# A nanobody against excinuclease ABC subunit C

The target was excinuclease ABC subunit C from Sphingomonadaceae, possibly a single domain of it. All structures and binding effects described here were computed, and none was measured.

Target sequence: MKRAYLYIMTNKPFGTLYIGMTNTLPARIFQHKNGTGSDFCRKNGLDRLVYIEEYSSPHEAIRREKAMKAWKRRWKTDLIIKANPGWRDLWDDLNA

Starting nanobody, numbered sequentially rather than by an antibody scheme: QVQLQESGGGLEQPGGSLRLSCATSGVTFIPLDTGWYRQAPGKQRELVATFNSGGAIDYADFVEGRFTISRDNAKNTVYLQMNGLRPEDTAVYYCHALALTPGHPFAIAYWGQGTQVTVSS

Predicted complex (target, then binder):
Amino acid sequence: MKRAYLYIMTNKPFGTLYIGMTNTLPARIFQHKNGTGSDFCRKNGLDRLVYIEEYSSPHEAIRREKAMKAWKRRWKTDLIIKANPGWRDLWDDLNA
Amino acid sequence: QVQLQESGGGLEQPGGSLRLSCATSGVTFIPLDTGWYRQAPGKQRELVATFNSGGAIDYADFVEGRFTISRDNAKNTVYLQMNGLRPEDTAVYYCHALALTPGHPFAIAYWGQGTQVTVSS
Repeated sequence: MKRAYLYIMTNKPFGTLYIGMTNTLPARIFQHKNGTGSDFCRKNGLDRLVYIEEYSSPHEAIRREKAMKAWKRRWKTDLIIKANPGWRDLWDDLNA
Repeated sequence: QVQLQESGGGLEQPGGSLRLSCATSGVTFIPLDTGWYRQAPGKQRELVATFNSGGAIDYADFVEGRFTISRDNAKNTVYLQMNGLRPEDTAVYYCHALALTPGHPFAIAYWGQGTQVTVSS
């Protein structure tokens, strides 16, 4: 079964946001945390996973990623606050 | 489980109107994004209109002011008012919700069964 994930990385609550998608969520987040993911995450220290959406196909996740990148910042932060009001790093929840 | 039930589809003449409804039931539901997509025969499913989590509305360009999304939070229902219908609006229309459910650390996308809208040529 192939799952796809849209996720948001940040450096701190209300910090810089990076939106990505992947079908291998733990591996991709590990890359970001170790500086071998995106250059943007590495350069900006975006090592905190604060938001995740699960989809049943990569096409749906890609569509969502494109739409969300065009969103106002306030809409993105409002989404995170509703889902994760403490801006907790969700990395440990993935590996539980 | 979150359940989405669409209604209001049917056959209409060009220039006519339909109102689609999507009722949400079954769980503690924290809606993040809700809205409507459509899929015409032989085409990919495409966005029609959504509410985002902050209440802002996003319409696809092809809507051209003809459709209006609305919601009644007391009824947990989202509506799509479709006016000025054209034959190219013929499609199955799907309700979509992105929501948090208890026990999950992340949001999950839910889809309704779809409702057929047919506009005669």

The nanobody's CDR3 lay along a target strand, with Ala107 making backbone hydrogen bonds to target Ile52 and Glu54, and Phe106 packing on those residues. In CDR1, Leu32 rested on the target helix bearing Leu79 and Lys82, and Asp33 formed a salt bridge with target Arg64. CDR2 met the same helix through Ser53, and target Trp71 and Trp75 through Asn52 and Ala56. Framework residues reached target His59, Glu60 and Arg63. This design was the first running best.

## 1. Aspartate in place of Phe106

Binder Phe106 packed on target Ile52 and Glu54. With aspartate there, predicted binding was weaker. The model could not place the variant with confidence. A carboxylate probably suited neither the nonpolar isoleucine nor the acidic glutamate.

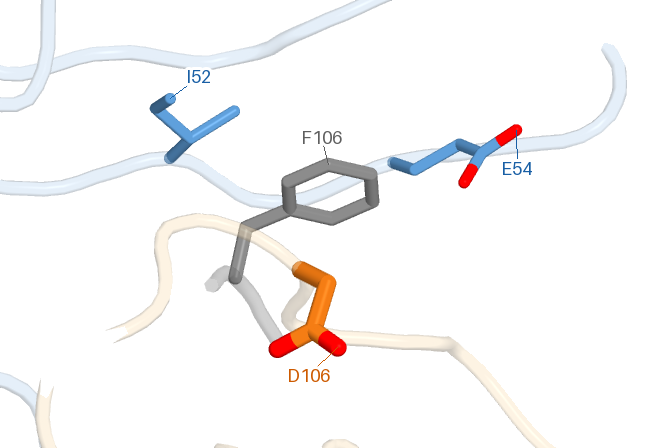
Aspartate in place of Phe106, laid onto the earlier pose by target Ile52 and Glu54, with the old side chain gray, the new orange and target residues blue. Only one of the repeated predictions is pictured each time, with dashes for its possible hydrogen bonds; a bond that most other predictions lack is treated as absent in the text.

## 2. Arginine in place of Ser53

Binder Ser53 packed on target Leu79 and hydrogen-bonded to its backbone, while its own backbone bonded to target Lys82. The arginine design was less likely to bind, by the model. No reliable pose emerged; a long, positive side chain may have been hard to accommodate beside the lysine.

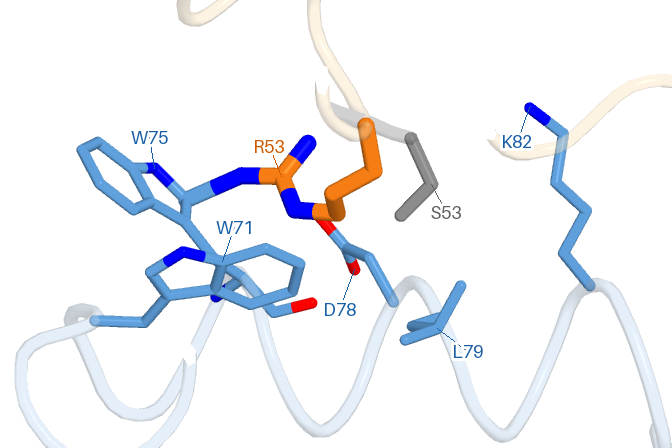
Arginine in place of Ser53, with target Trp71, Trp75, Asp78, Leu79 and Lys82.

## 3. Glycine in place of Leu32

Binder Leu32 lay against target Leu79 and Lys82. Glycine left predicted binding about the same, so the starting design remained the running best. The glycine made no consistent contact, and binder Ser53 stopped packing on target Leu79. Apparently the leucine contributed little in this setting.

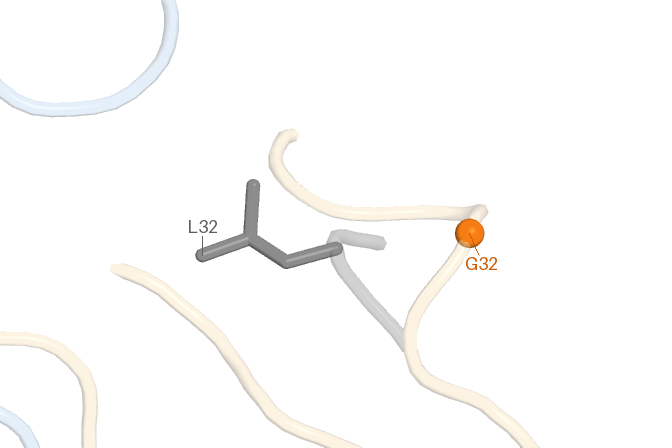
Glycine in place of Leu32, with the old binder laid onto the new pose and no target residue near enough to draw.

## 4. Tryptophan in place of Ala107

Binder Ala107 paired its backbone with target Ile52 and Glu54. Tryptophan was computed to be unfavorable. The pose became uncertain, perhaps because the large ring could not fit where the two backbones ran together.

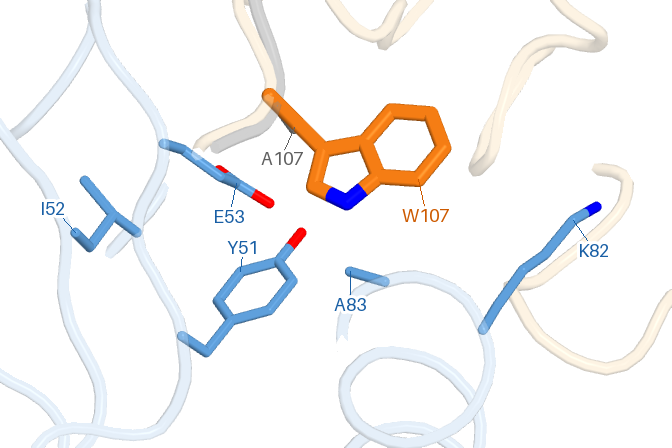
Tryptophan in place of Ala107, with target Tyr51, Ile52, Glu53, Lys82 and Ala83.

## 5. Isoleucine in place of Phe106

This mutation exchanged the binder's ring on target Ile52 and Glu54 for a branched aliphatic group. Predicted binding was far stronger, and the design became the running best.

Ile106 kept both contacts and added target Glu53. CDR1 also engaged further: Ile30 packed on target Lys82, the Pro31 backbone hydrogen-bonded to that lysine, and Leu32 reached target Ala83. Isoleucine favors extended backbones and, unlike aspartate, remains nonpolar, so it may have seated CDR3 better along the strand.

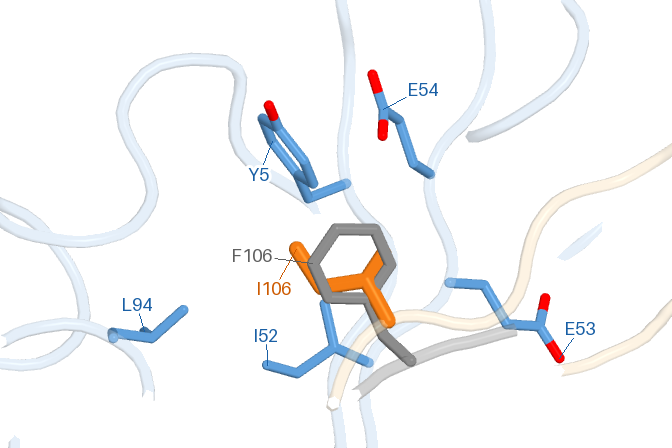
Isoleucine in place of Phe106, with target Tyr5, Ile52, Glu53, Glu54 and Leu94.

## 6. Isoleucine in place of Leu32

Binder Leu32 now touched target Tyr51, Leu79, Lys82 and Ala83. By the model, its isomer made the nanobody less likely to bind. Ile32 held Lys82 and Ala83 but lost Tyr51 and Leu79. Branching nearer the backbone may have fitted poorly. Since glycine had been tolerated before the Ile106 mutation, either an awkward shape cost more than an absent side chain, or the position had come to matter more.

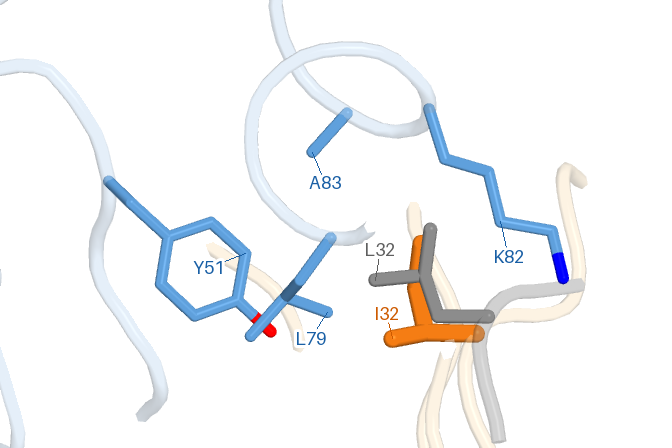
Isoleucine in place of Leu32, with target Tyr51, Leu79, Lys82 and Ala83.

## 7. Leucine in place of Pro31

The backbone of binder Pro31 hydrogen-bonded to target Lys82. With leucine, predicted binding was much weaker. The model found no dependable pose, leaving no contacts from which to explain the loss.

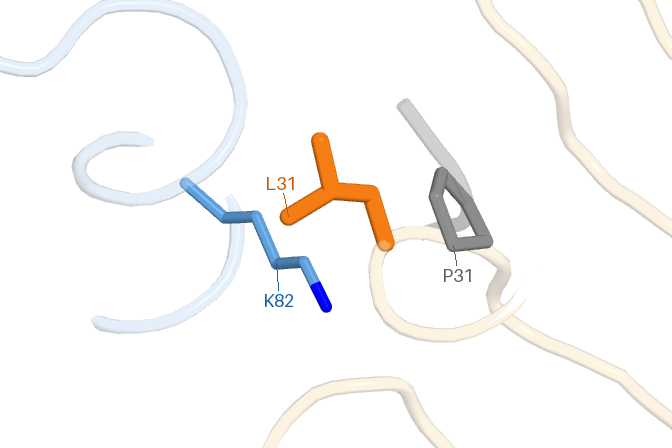
Leucine in place of Pro31, laid onto the earlier pose beside target Lys82.

## 8. Leucine in place of Asn52

In the running best, binder Asn52 only grazed target Trp75. Leucine was computed to be favorable and was carried forward alongside Ile106. It packed on both target Trp71 and Trp75, although binder Pro31 lost its hydrogen bond to target Lys82. A nonpolar side chain of similar size probably suited the indole rings better than an amide did.

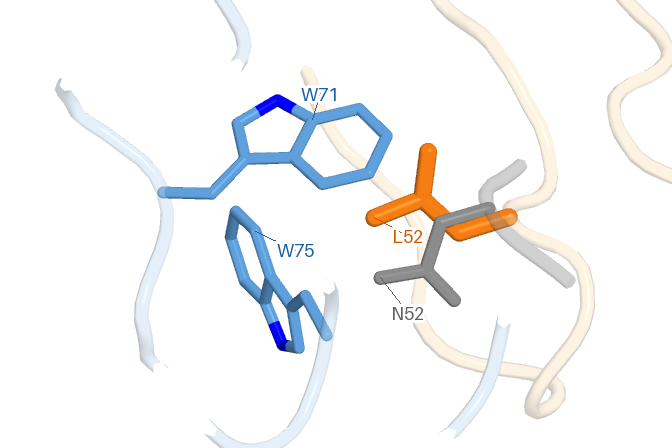
Leucine in place of Asn52, with target Trp71 and Trp75.

## 9. Arginine in place of Ala56

Binder Ala56 rested on target Trp75. Arginine weakened predicted binding. It still packed on the tryptophan and formed a salt bridge with target Asp78, but came close to the positive target Arg74. Hydrogen bonds from binder Arg45 to target Arg63 and from binder Ser53 to target Leu79 also disappeared. Repulsion and these losses may have outweighed the new ion pair.

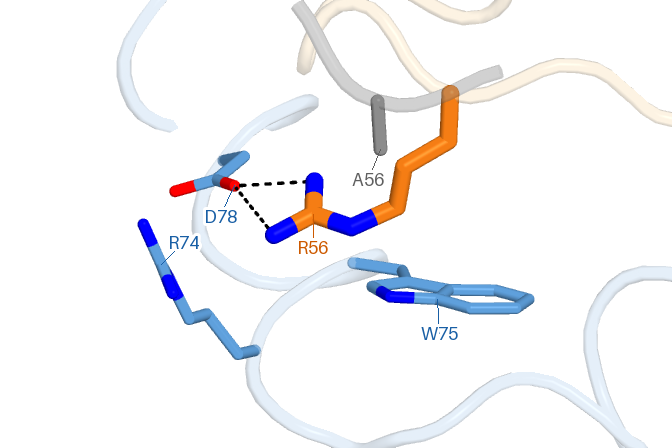
Arginine in place of Ala56, with target Arg74, Trp75 and Asp78.

## 10. Isoleucine in place of Pro31

By now binder Pro31 made only glancing contact with target Lys82. Isoleucine was computed to be roughly neutral and was not kept. Its backbone hydrogen-bonded to Lys82, while binder Ser53 lost its bond to target Leu79, possibly an even trade. Proline was thus replaceable here, and the contacts did not explain why leucine had fared so differently in an earlier design.

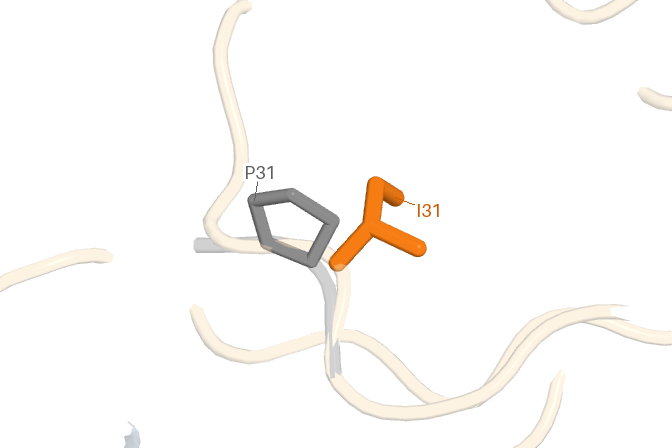
Isoleucine in place of Pro31, with no target residue close enough to draw.

## 11. Tyrosine in place of Ser53

Binder Ser53 packed on target Leu79 and Lys82 and hydrogen-bonded to the Leu79 backbone. The tyrosine design was far less likely to bind, by the model.

Tyr53 kept the packing but not the bond, and binder Leu32 left target Tyr51, Lys82 and Ala83. New contacts appeared, from binder Leu47 and Asp58 to target Arg63 and from binder Leu100 to target Lys82. The ring probably needed enough room to shift the nanobody.

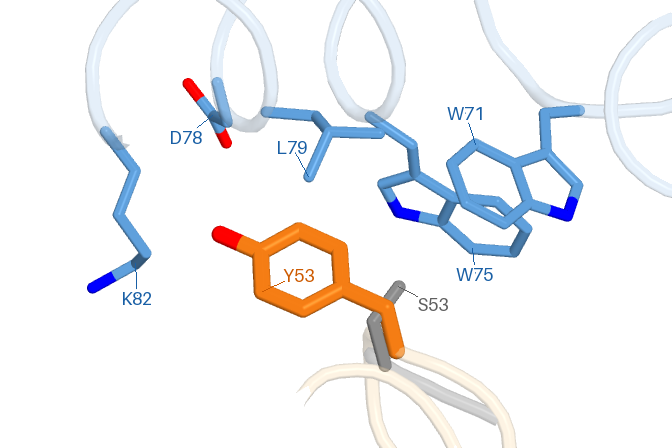
Tyrosine in place of Ser53, with the old binder laid onto the new pose, near target Trp75, Asp78, Leu79 and Lys82.

## 12. Methionine in place of Ser53

Methionine put a flexible side chain where binder Ser53 met target Leu79 and Lys82. It was computed to be strongly unfavorable. Met53 touched both residues and target Asp78, but the hydrogen bond was gone, and binder Ala107 no longer packed on target Tyr51. Flexibility apparently did not make up for added bulk.

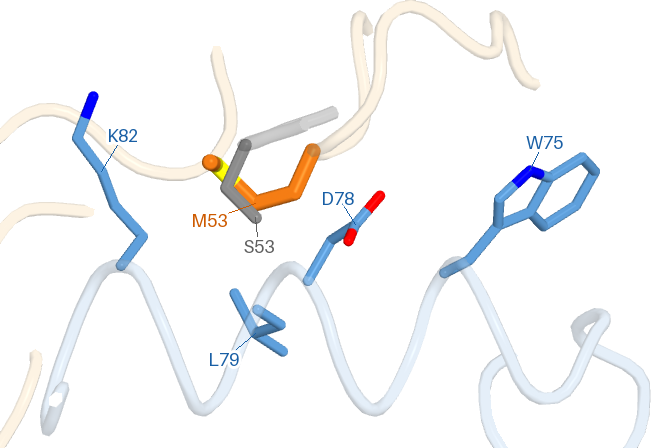
Methionine in place of Ser53, with target Trp75, Asp78, Leu79 and Lys82.

## 13. Glutamate in place of Asp33

Binder Asp33 formed a salt bridge with target Arg64. Lengthening it to glutamate strengthened predicted binding, and the mutation joined Leu52 and Ile106 in the running best.

Glu33 kept the bridge, though it approached the like-charged target Glu53. The binder also lost the hydrogen bonds from Arg45 to target Arg63 and Ser53 to target Leu79, and the packing of Ala109 on target Tyr55. Extra reach may have improved the bridge's geometry, but the contacts alone did not explain the gain.

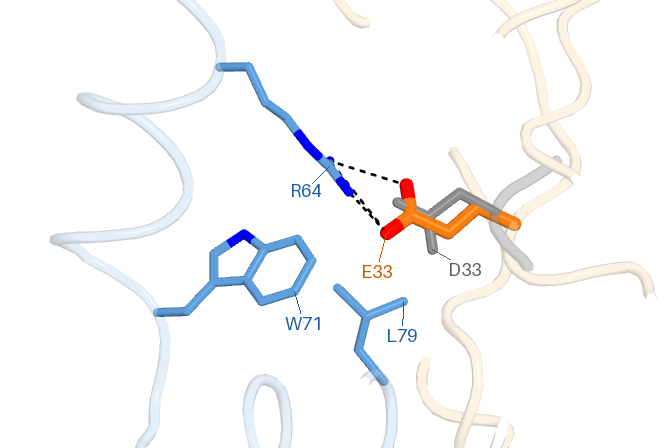
Glutamate in place of Asp33, with target Arg64, Trp71 and Leu79.

## 14. Phenylalanine in place of Ile30

Binder Ile30 packed on target Lys82. Predicted binding hardly changed with phenylalanine, which was not retained. The ring found no lasting contact, and binder Glu33 was no longer close to target Glu53. The packing at position 30 seemed to count for little.

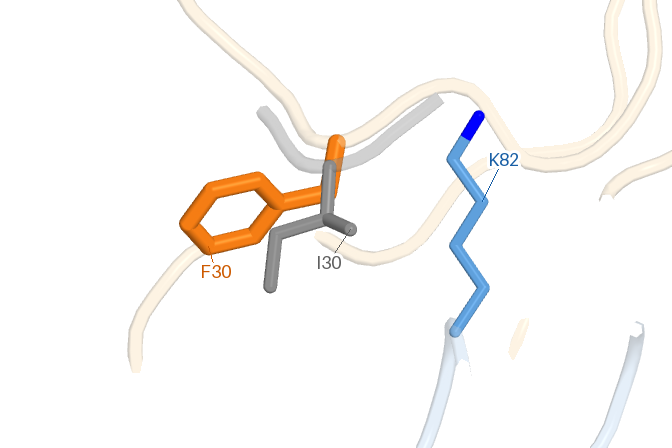
Phenylalanine in place of Ile30, beside target Lys82.

## 15. Threonine in place of Ser53

Binder Ser53 still packed on target Leu79 and Lys82, now without its hydrogen bond. Threonine, which keeps the hydroxyl and adds a methyl group, was computed to be unfavorable. It touched those residues and target Asp78, and binder Glu33 drew away from target Glu53. With no serine bond to lose, crowding was the likelier cause.

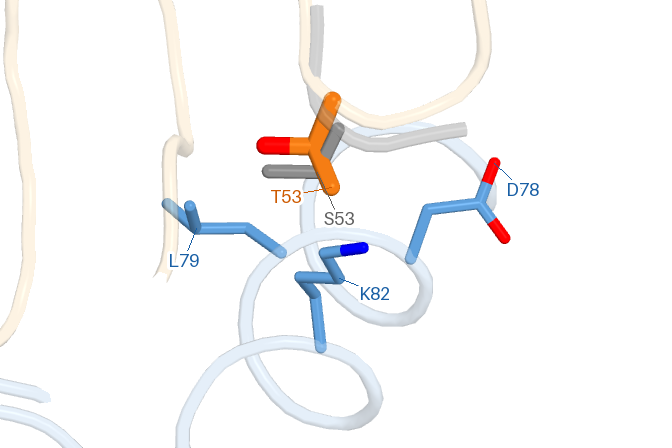
Threonine in place of Ser53, with target Asp78, Leu79 and Lys82.

## 16. Arginine in place of Ser53

Arginine again replaced the binder's serine on target Leu79 and Lys82, this time alongside Glu33, Leu52 and Ile106. Predicted binding was far weaker. Arg53 packed on target Asp78 and Lys82 but left Leu79. In the binder, Ala107 lost target Tyr51, Ala109 regained target Tyr55, and Glu33 moved away from target Glu53. Every replacement tried here was larger than serine, suggesting a shortage of room.

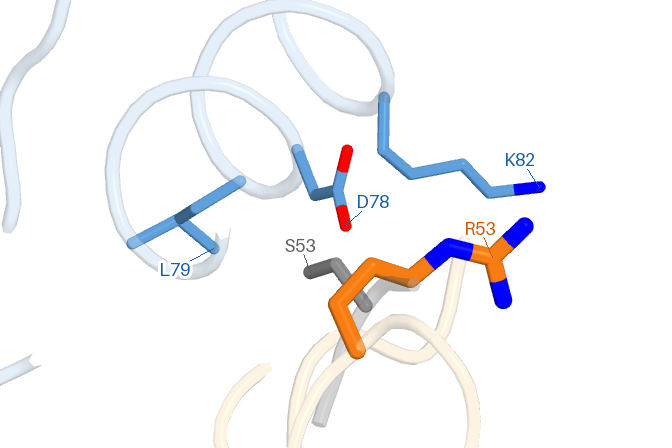
Arginine in place of Ser53, with target Asp78, Leu79 and Lys82.

## 17. Methionine in place of Ile30

Methionine replaced the binder's isoleucine on target Lys82. By the model, the design was about as likely to bind as the running best, which stayed unchanged. Met30 only brushed target Lys82 and Ala83, consistent with a peripheral position.

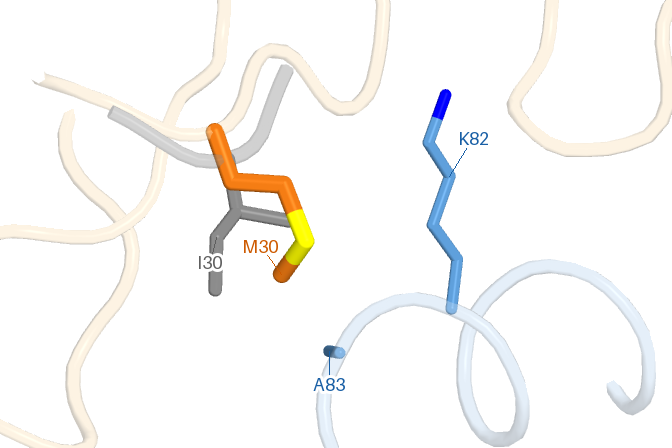
Methionine in place of Ile30, with target Lys82 and Ala83.

## What the predictions favored

The best design overall was design 13, with glutamate in place of Asp33, leucine in place of Asn52 and isoleucine in place of Phe106. Its modelled interface was confident, and its predicted binding was far stronger than that of the starting design.

Final nanobody: QVQLQESGGGLEQPGGSLRLSCATSGVTFIPLETGWYRQAPGKQRELVATFLSGGAIDYADFVEGRFTISRDNAKNTVYLQMNGLRPEDTAVYYCHALALTPGHPIAIAYWGQGTQVTVSS

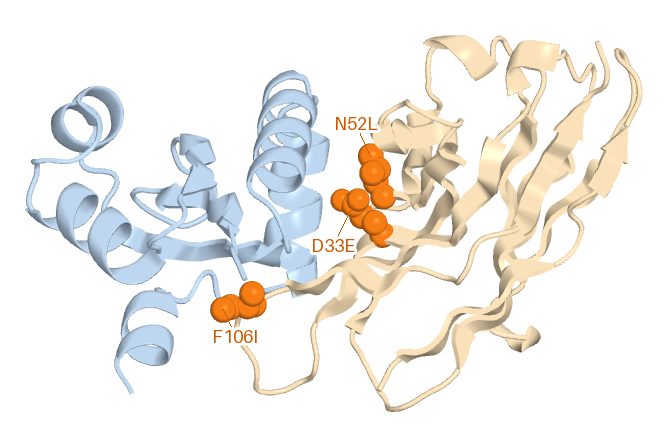
The final complex, with the target pale blue, the binder pale orange and side chains that differ from the start as orange spheres.

Along the target strand from Tyr51 to Glu54, the predictions favored backbone pairing through a small residue at binder position 107, with a branched, nonpolar isoleucine at 106. Target Trp71 and Trp75 were best met by leucine at binder 52, with alanine at 56. Target Arg64 suited an acidic partner at binder 33, preferably glutamate. Against target Leu79 and Lys82, serine at binder 53 outdid every alternative tried, and leucine was preferred to isoleucine at 32. Binder position 30 was tolerant, while 31 accepted isoleucine in one setting but not leucine in another.

The changes to avoid, by these predictions, were an acid at binder 106, a bulky ring at 107, arginine at 56 near target Arg74, leucine at 31 and anything larger than serine at 53.